Target, the DNA-binding transcriptional activator KdpE from Rhodobacterales: MQALLLEDDESTRTLYGECITGAGHKVIECDTLESAYAALRTHRIDVLVLDLVIGDTNCLSLAQFAGYAAPDAEIILVTGSGRFAQGEVLSEYPGINWMLRKPIAIGDLEALIEHADRRSSKLN

Starting minibinder: MSPEDRRKAEELGRELERMGEAGATLREFVAVIEAAMDRIAMPRSVVRAHFHQFSRIFFARKDAQ

Folding the sequences together gives this model.
């Protein structure tokens, strides 16, 4: 399984990336929206782990594009911000499968990655 | 979605809510919903709605910690 990871904090990105690779999956690590869009256009992505707030903006348009570019992919949104009410984000962007609040427990990310992998295997 | 499967999905939603209120882990929730997916013909949108429901409860617990 190949994951797209969008996180602009280097230490957090490394931690999440190691969780994904430690589970036996490939990861494309991105620290900008531009690189994440490029990755979606050029790679098969089975799961997205997206930090909601990237710099002065958010990843919601990217998540929406992923629904077009990778319609079978599981989308996990991660946020440390209280600016977006959880229910409003999930209502307006129903393609997002899960929303986690930072700091996340690595075991929770592992559980969602394992679910995405089982879903991918079942669909194939 | 058949009326029977809709009823079962609604019952699942109530079970997941009780689990969230009782402090169930994310791993426990995933196990329950995956077992239900083997037994109930749920569209992807319905499965997402159950994930969204538990995520709301799980988020609230994080705020209290």
């Amino acid at each position: 399984m190949q994951a797209l990871l969008l996180e602009d904090d280097e230490s957090t990105r490394t931690l999440y990336g190691e969780c994904i690779t430690g589970a036996g999956h490939k990861v494309i690590e991105c620290d900008t929206l531009e690189s994440a869009y490029a990755a979606l256009r050029t790679h098969r992505i089975d799961v997205l782990v997206l930090d909601l707030v990237i710099g002065d903006t958010n990843c919601l348009s990217l998540a929406q594009f992923a629904g077009y570019a990778a319609p079978d992919a599981e989308i996990i949104l991660v946020t440390g911000s209280g600016r977006f009410a959880q229910g409003e984000v999930l209502s307006e962007y129903p393609g997002i499968n899960w929303m986690l609040r930072k700091p996340i427990a690595i075991g929770d990310l592992e559980a969602l990655i394992e679910h995405a992998d089982r879903r991918s295997s079942k669909l194939n | 979605m058949s009326p029977e499967d809709r009823r079962k999905a609604e019952e699942l939603g109530r079970e997941l809510e009780r689990m969230g209120e009782a402090g169930a882990t994310l791993r426990e929730f995933v196990a329950v919903i995956e077992a239900a997916m083997d037994r109930i013909a749920m569209p992807r949108s319905v499965v997402r709605a159950h994930f969204h429901q538990f995520s709301r409860i799980f988020f609230a617990r994080k705020d209290a910690q």

All structures and effects on binding described here are computed, and none has been tested by experiment.

## Round 1: position 34

E34R, in binder helix 2, is predicted to be harmful. E34 hydrogen-bonds to target H115 and forms a salt bridge with target R118, whereas the variant cannot be placed reliably on the target. Reversing the charge probably turns attraction to R118 into repulsion. The starting sequence remains the working design, which changes only when a variant comes out ahead.

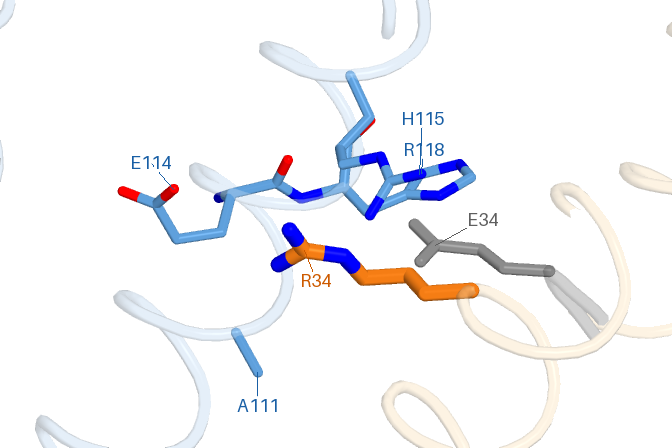
E34R near target H115 and R118, with the old side chain in gray, the new one in orange and target residues in blue. Each close-up shows one of several predicted models, with close polar atoms joined by dashes; only those that persist from model to model count as bonds in the text.

## Round 2: positions 37 and 54

M37I+F54R comes out behind in the prediction. Binder M37 lies against target R119, and binder F54, in helix 3, against target W98. The variant has no dependable modeled complex. Isoleucine may lack methionine's reach, or arginine may be a poor substitute for a nonpolar ring, but the two effects cannot be separated.

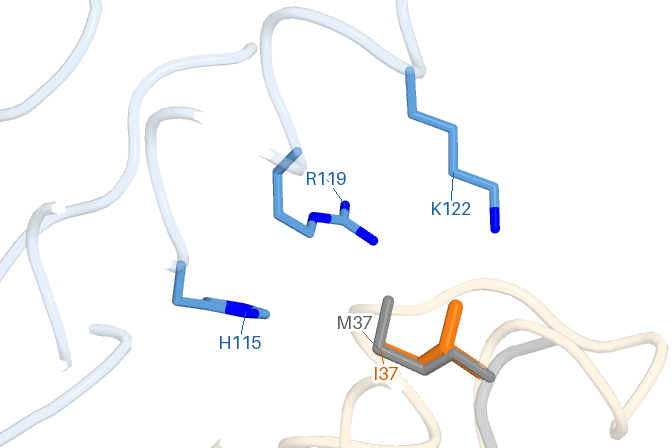
M37I, overlaid on the earlier design's pose, with target H115, R119 and K122.

## Round 3: positions 52 and 59

H52F+F59S is predicted to be harmless, though no improvement. Binder F52 still touches target L90 but cannot make histidine's hydrogen bond to the target I96 backbone. Serine gives up nearly all of binder F59's packing against target T79, Q86 and M99 to R101. New hydrogen bonds from binder R48 and K62 to the target backbone may compensate.

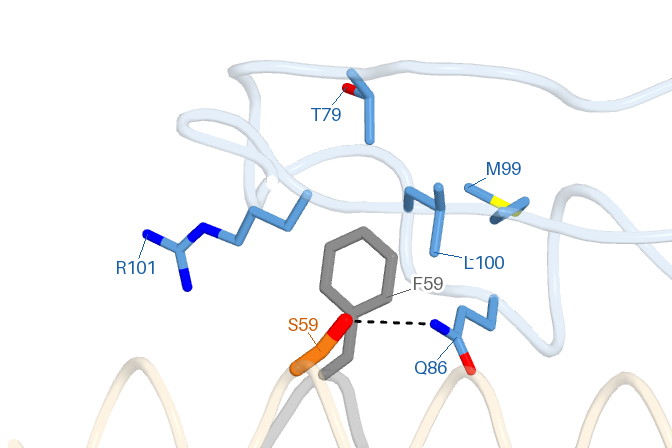
F59S beside target T79, Q86, M99, L100 and R101.

## Round 4: positions 13 and 59

G13A+F59D leaves expected affinity about the same. Binder position 13, in helix 1, makes no lasting target contact with either residue. Binder D59 trades the ring's broad packing for a salt bridge and a backbone hydrogen bond with target R101, suggesting that polar contacts can stand in for an aromatic side chain here.

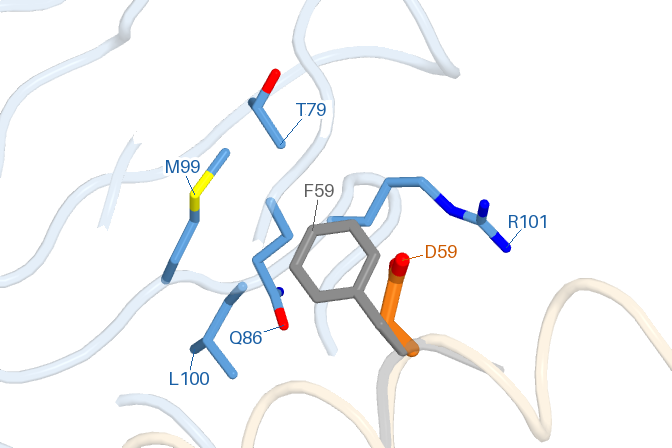
F59D with target Q86, R101 and their neighbors.

## Round 5: positions 48 and 58

R48K+F58I comes out level in the prediction. Binder K48 keeps the hydrogen bond to the backbone of target P94 but loses the packing against P94 and G95, while binder I58 has no consistent contact with target L100. The lost packing appears to matter little in this design.

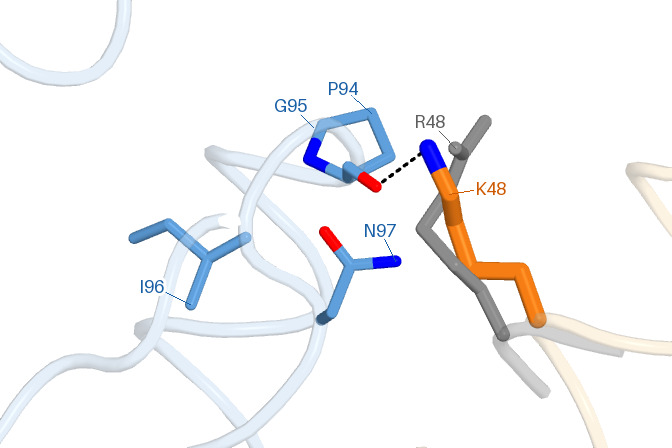
R48K beside target P94, G95, I96 and N97.

## Round 6: position 51

F51M is a predicted loss. Binder F51 rests against target W98 and H115, and with methionine no convincing binding arrangement emerges. A flexible, nonpolar chain may fit poorly against these rings, although there are no new contacts to confirm that reading.

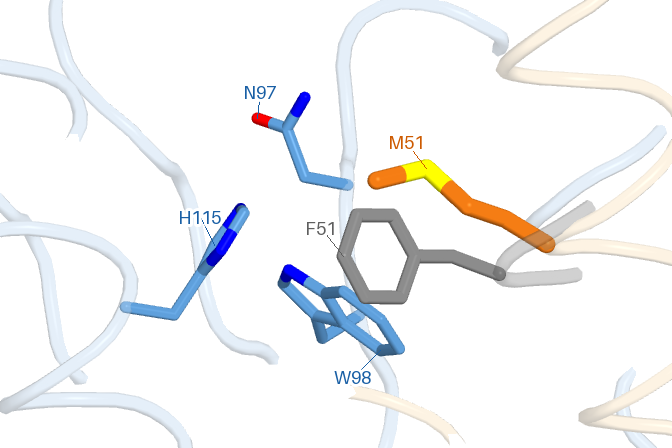
F51M with target N97, W98 and H115.

## Round 7: position 26

L26K is expected to reduce affinity. Binder L26 sits against target W98, D108 and L112, and the variant's placement is uncertain. Although lysine could in principle pair with D108, the cost of burying a charge beside tryptophan and leucine probably outweighs that attraction.

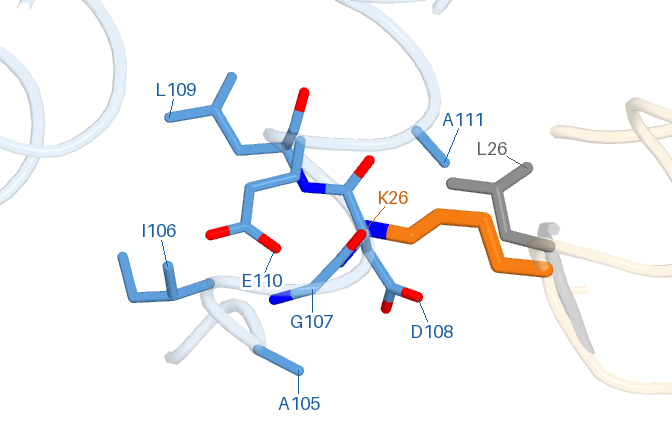
L26K, overlaid on the earlier design's pose, along target A105 to A111.

## Round 8: positions 29 and 63

The prediction puts F29E+D63F behind the working design. Binder F29 touches target W98, and binder D63 forms a salt bridge with target R101. The variant, which yields no trustworthy complex, brings a charge toward the tryptophan and removes the arginine's acidic partner. Either substitution could be responsible.

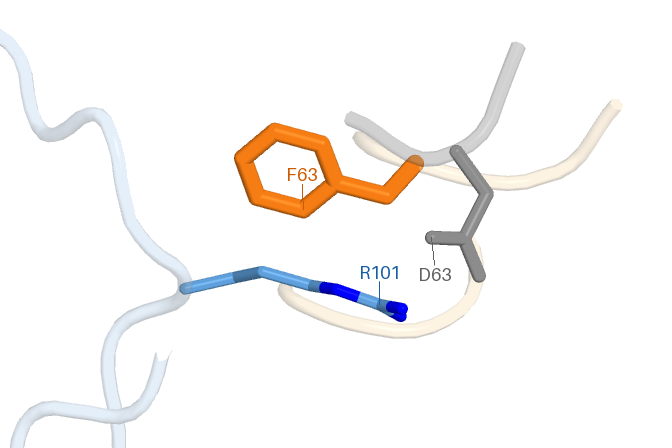
D63F, overlaid on the earlier design's pose, beside target R101.

## Round 9: positions 30 and 37

V30E+M37V is predicted to be harmful. Binder V30 and M37 lie along a target helix, against H115 and R119 respectively, and the variant finds no well-defined position there. Glutamate may be costly to bury, and valine may be too short to replace methionine.

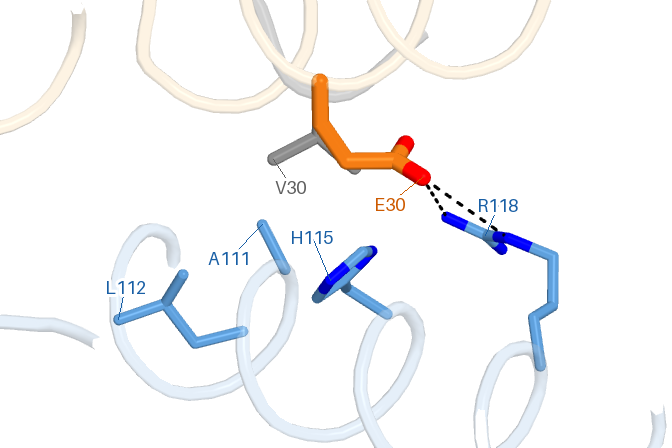
V30E facing target A111, L112, H115 and R118.

## Round 10: positions 51 and 59

F51L+F59I brings a predicted loss. The binder gives up the ring against target W98 and H115 as well as the ring against the target strand from M99 to R101. No reliable structure shows the new contacts, but hydrophobic character alone seems insufficient for at least one of these sites.

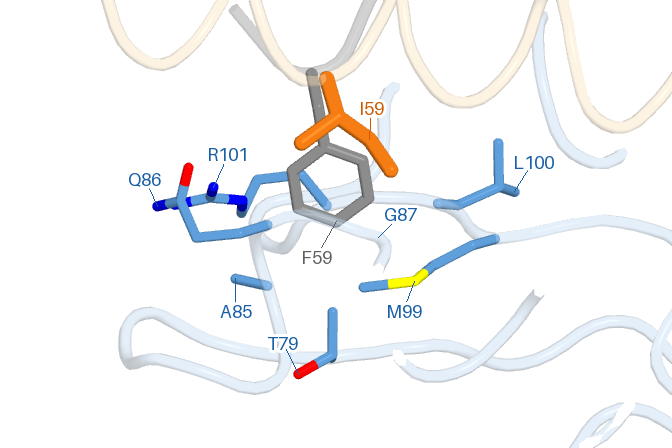
F59I among target T79, Q86, M99, L100 and R101.

## Round 11: positions 51 and 59

F51N+F59N comes out far ahead in the prediction and becomes the working design. Binder N51 keeps contact with target W98 but leaves H115. Binder N59 hydrogen-bonds to target Q86 and to the backbone of target M99 and R101, while still packing against L100 and R101. Binder K62 also gains a bond to the R101 backbone, and binder S55 loses its bond to Q86.

Asparagine's amide can both donate and accept hydrogen bonds, which plausibly suits the exposed backbone of a strand. Because the substitutions arrive together, however, neither can take the credit alone.

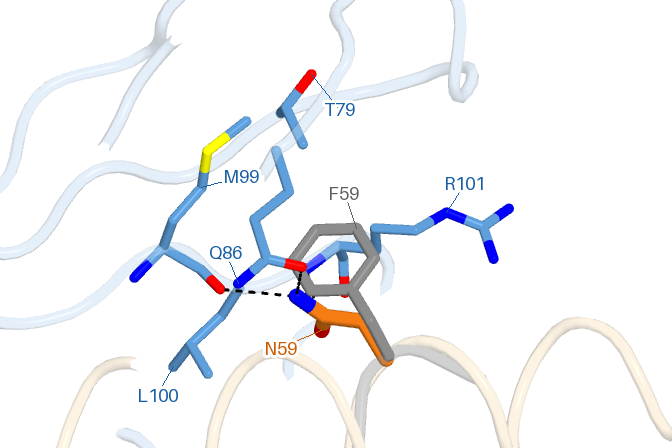
F59N with target T79, Q86, M99, L100 and R101.

## Round 12: positions 59 and 62

N59T+K62W is expected to reduce affinity sharply. Binder T59 keeps the hydrogen bond to target Q86 but loses those to the M99 and R101 backbone. Binder W62 rests against target R101 and P103, where lysine hydrogen-bonds to their backbone. The combined loss of backbone bonding is a likely cause, despite a bond gained between binder S55 and target M99.

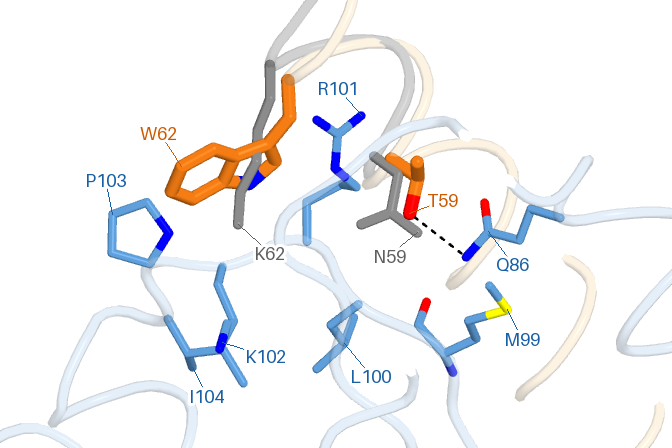
N59T+K62W with target Q86 and M99 to I104.

## Round 13: position 54

F54V is predicted to be helpful and is carried forward. In the working design, binder F54 no longer holds a steady target contact, whereas V54 meets target W98. The smaller side chain may let helix 3 settle more closely, consistent with binder S55 bonding to the target M99 backbone. There are trade-offs: binder L26 and F29 lose contact with W98, and binder K62 loses its bond to target R101.

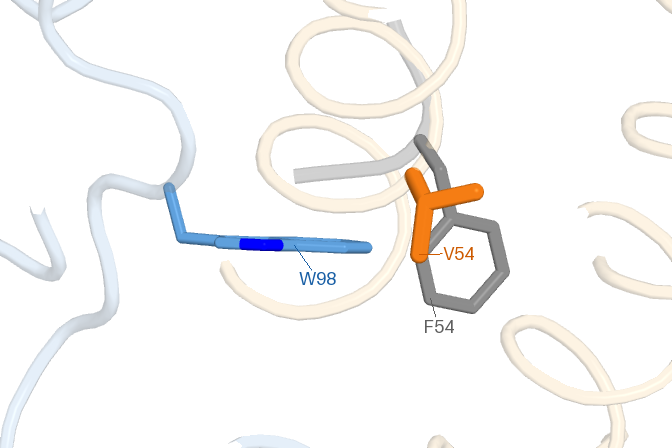
F54V beside target W98.

## Round 14: positions 30 and 58

V30L+F58I gives a predicted gain, and both substitutions join the working design. Binder V30 touches target W98 and H115, and the longer leucine also reaches A111 and L112. Binder I58 only grazes target L100, while binder N59 adds a backbone hydrogen bond to target R101. Better filling of the nonpolar patch by L30 is a reasonable explanation, though that substitution is not tested alone.

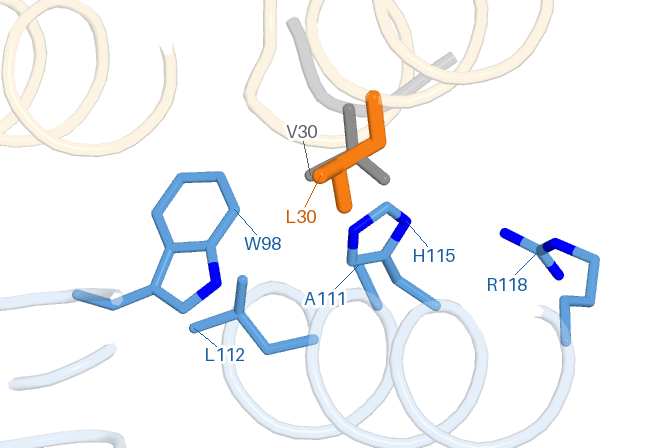
V30L with target W98, A111, L112, H115 and R118.

## Round 15: position 59

N59D makes little difference to predicted affinity, so N59 stays. Aspartate keeps hydrogen bonds to target Q86 and R101 and adds a salt bridge with R101. Lacking the amide's donor group, it loses the bond to the target M99 backbone, and these changes appear to cancel.

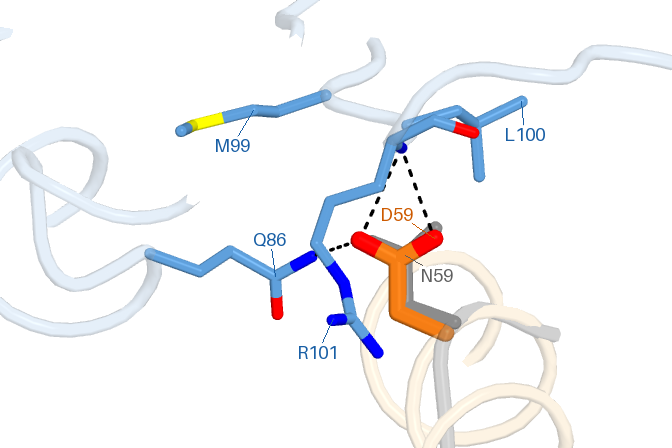
N59D with target Q86, M99, L100 and R101.

## Round 16: positions 37 and 51

M37L+N51Y is predicted to be harmless but offers no gain, and is not kept. Binder L37 preserves the packing against target R119. Binder Y51 still touches target W98, extends to N97 and hydrogen-bonds to H115. The contacts do not explain why this broader interface brings no benefit.

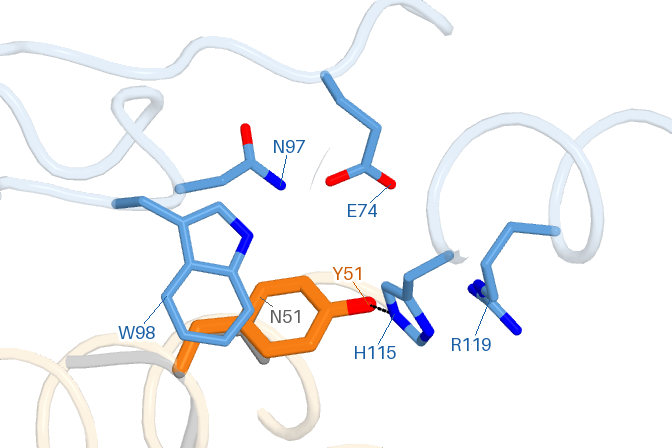
N51Y with target N97, W98, H115 and nearby residues.

## Round 17: position 27

With R27F, expected affinity is essentially unchanged, and R27 is retained. The binder loses its salt bridge with target E110, and the new ring only brushes target A111. This ion pair probably contributes little, as is common where water competes for the charges.

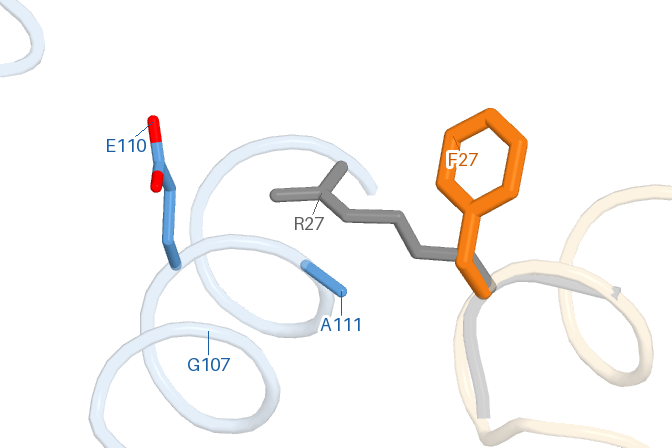
R27F near target G107, E110 and A111.

## Round 18: positions 51 and 62

N51L+K62W falls behind in the prediction and is set aside. Binder L51 touches target N97 as well as W98. Binder W62 packs against target R101 and P103 but lacks lysine's bond to the P103 backbone, and binder N59 loses a backbone hydrogen bond to R101. Added packing may not repay the lost polar contacts, though either substitution could carry the cost.

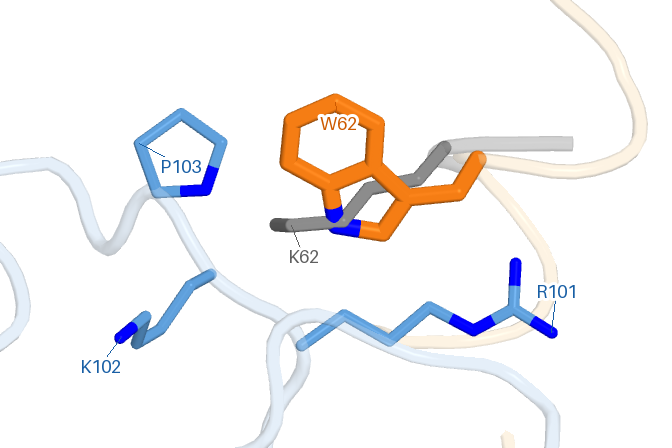
K62W beside target R101, K102 and P103.

## The final design

The best design overall carries V30L+F51N+F54V+F58I+F59N and comes out far ahead of the start in the prediction.

Final sequence: MSPEDRRKAEELGRELERMGEAGATLREFLAVIEAAMDRIAMPRSVVRAHNHQVSRIINARKDAQ

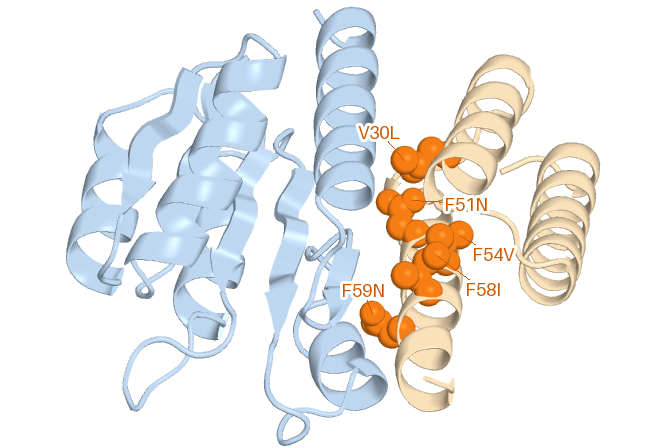
The whole final complex, with the target in pale blue, the binder in pale orange and side chains that differ from the start as orange spheres.

## What KdpE wants from a binder

The predictions favor a nonpolar center bordered by hydrogen bonds and salt bridges. Binder L26, L30 and V54 cover the patch formed by target W98, A111 and L112. Further along the target helix, acidic binder E34 pairs with H115 and R118, and binder D38 with K122, while methionine or leucine at binder position 37 lies against target R119.

Along the target strand and adjoining loop, from M99 to P103, the favored side chains can bond to the backbone: asparagine or aspartate at binder position 59 and lysine at 62. Binder position 51 follows no simple size rule, since asparagine and tyrosine both appear in leading variants, while those with methionine or leucine fall behind. Binder positions 27, 48, 52 and 58 tolerate the substitutions tried.

The predictions argue against a positive charge at binder position 26 or 34. With less certainty, because the evidence comes from paired substitutions, they also disfavor charged residues at 29, 30 and 54 and tryptophan at 62.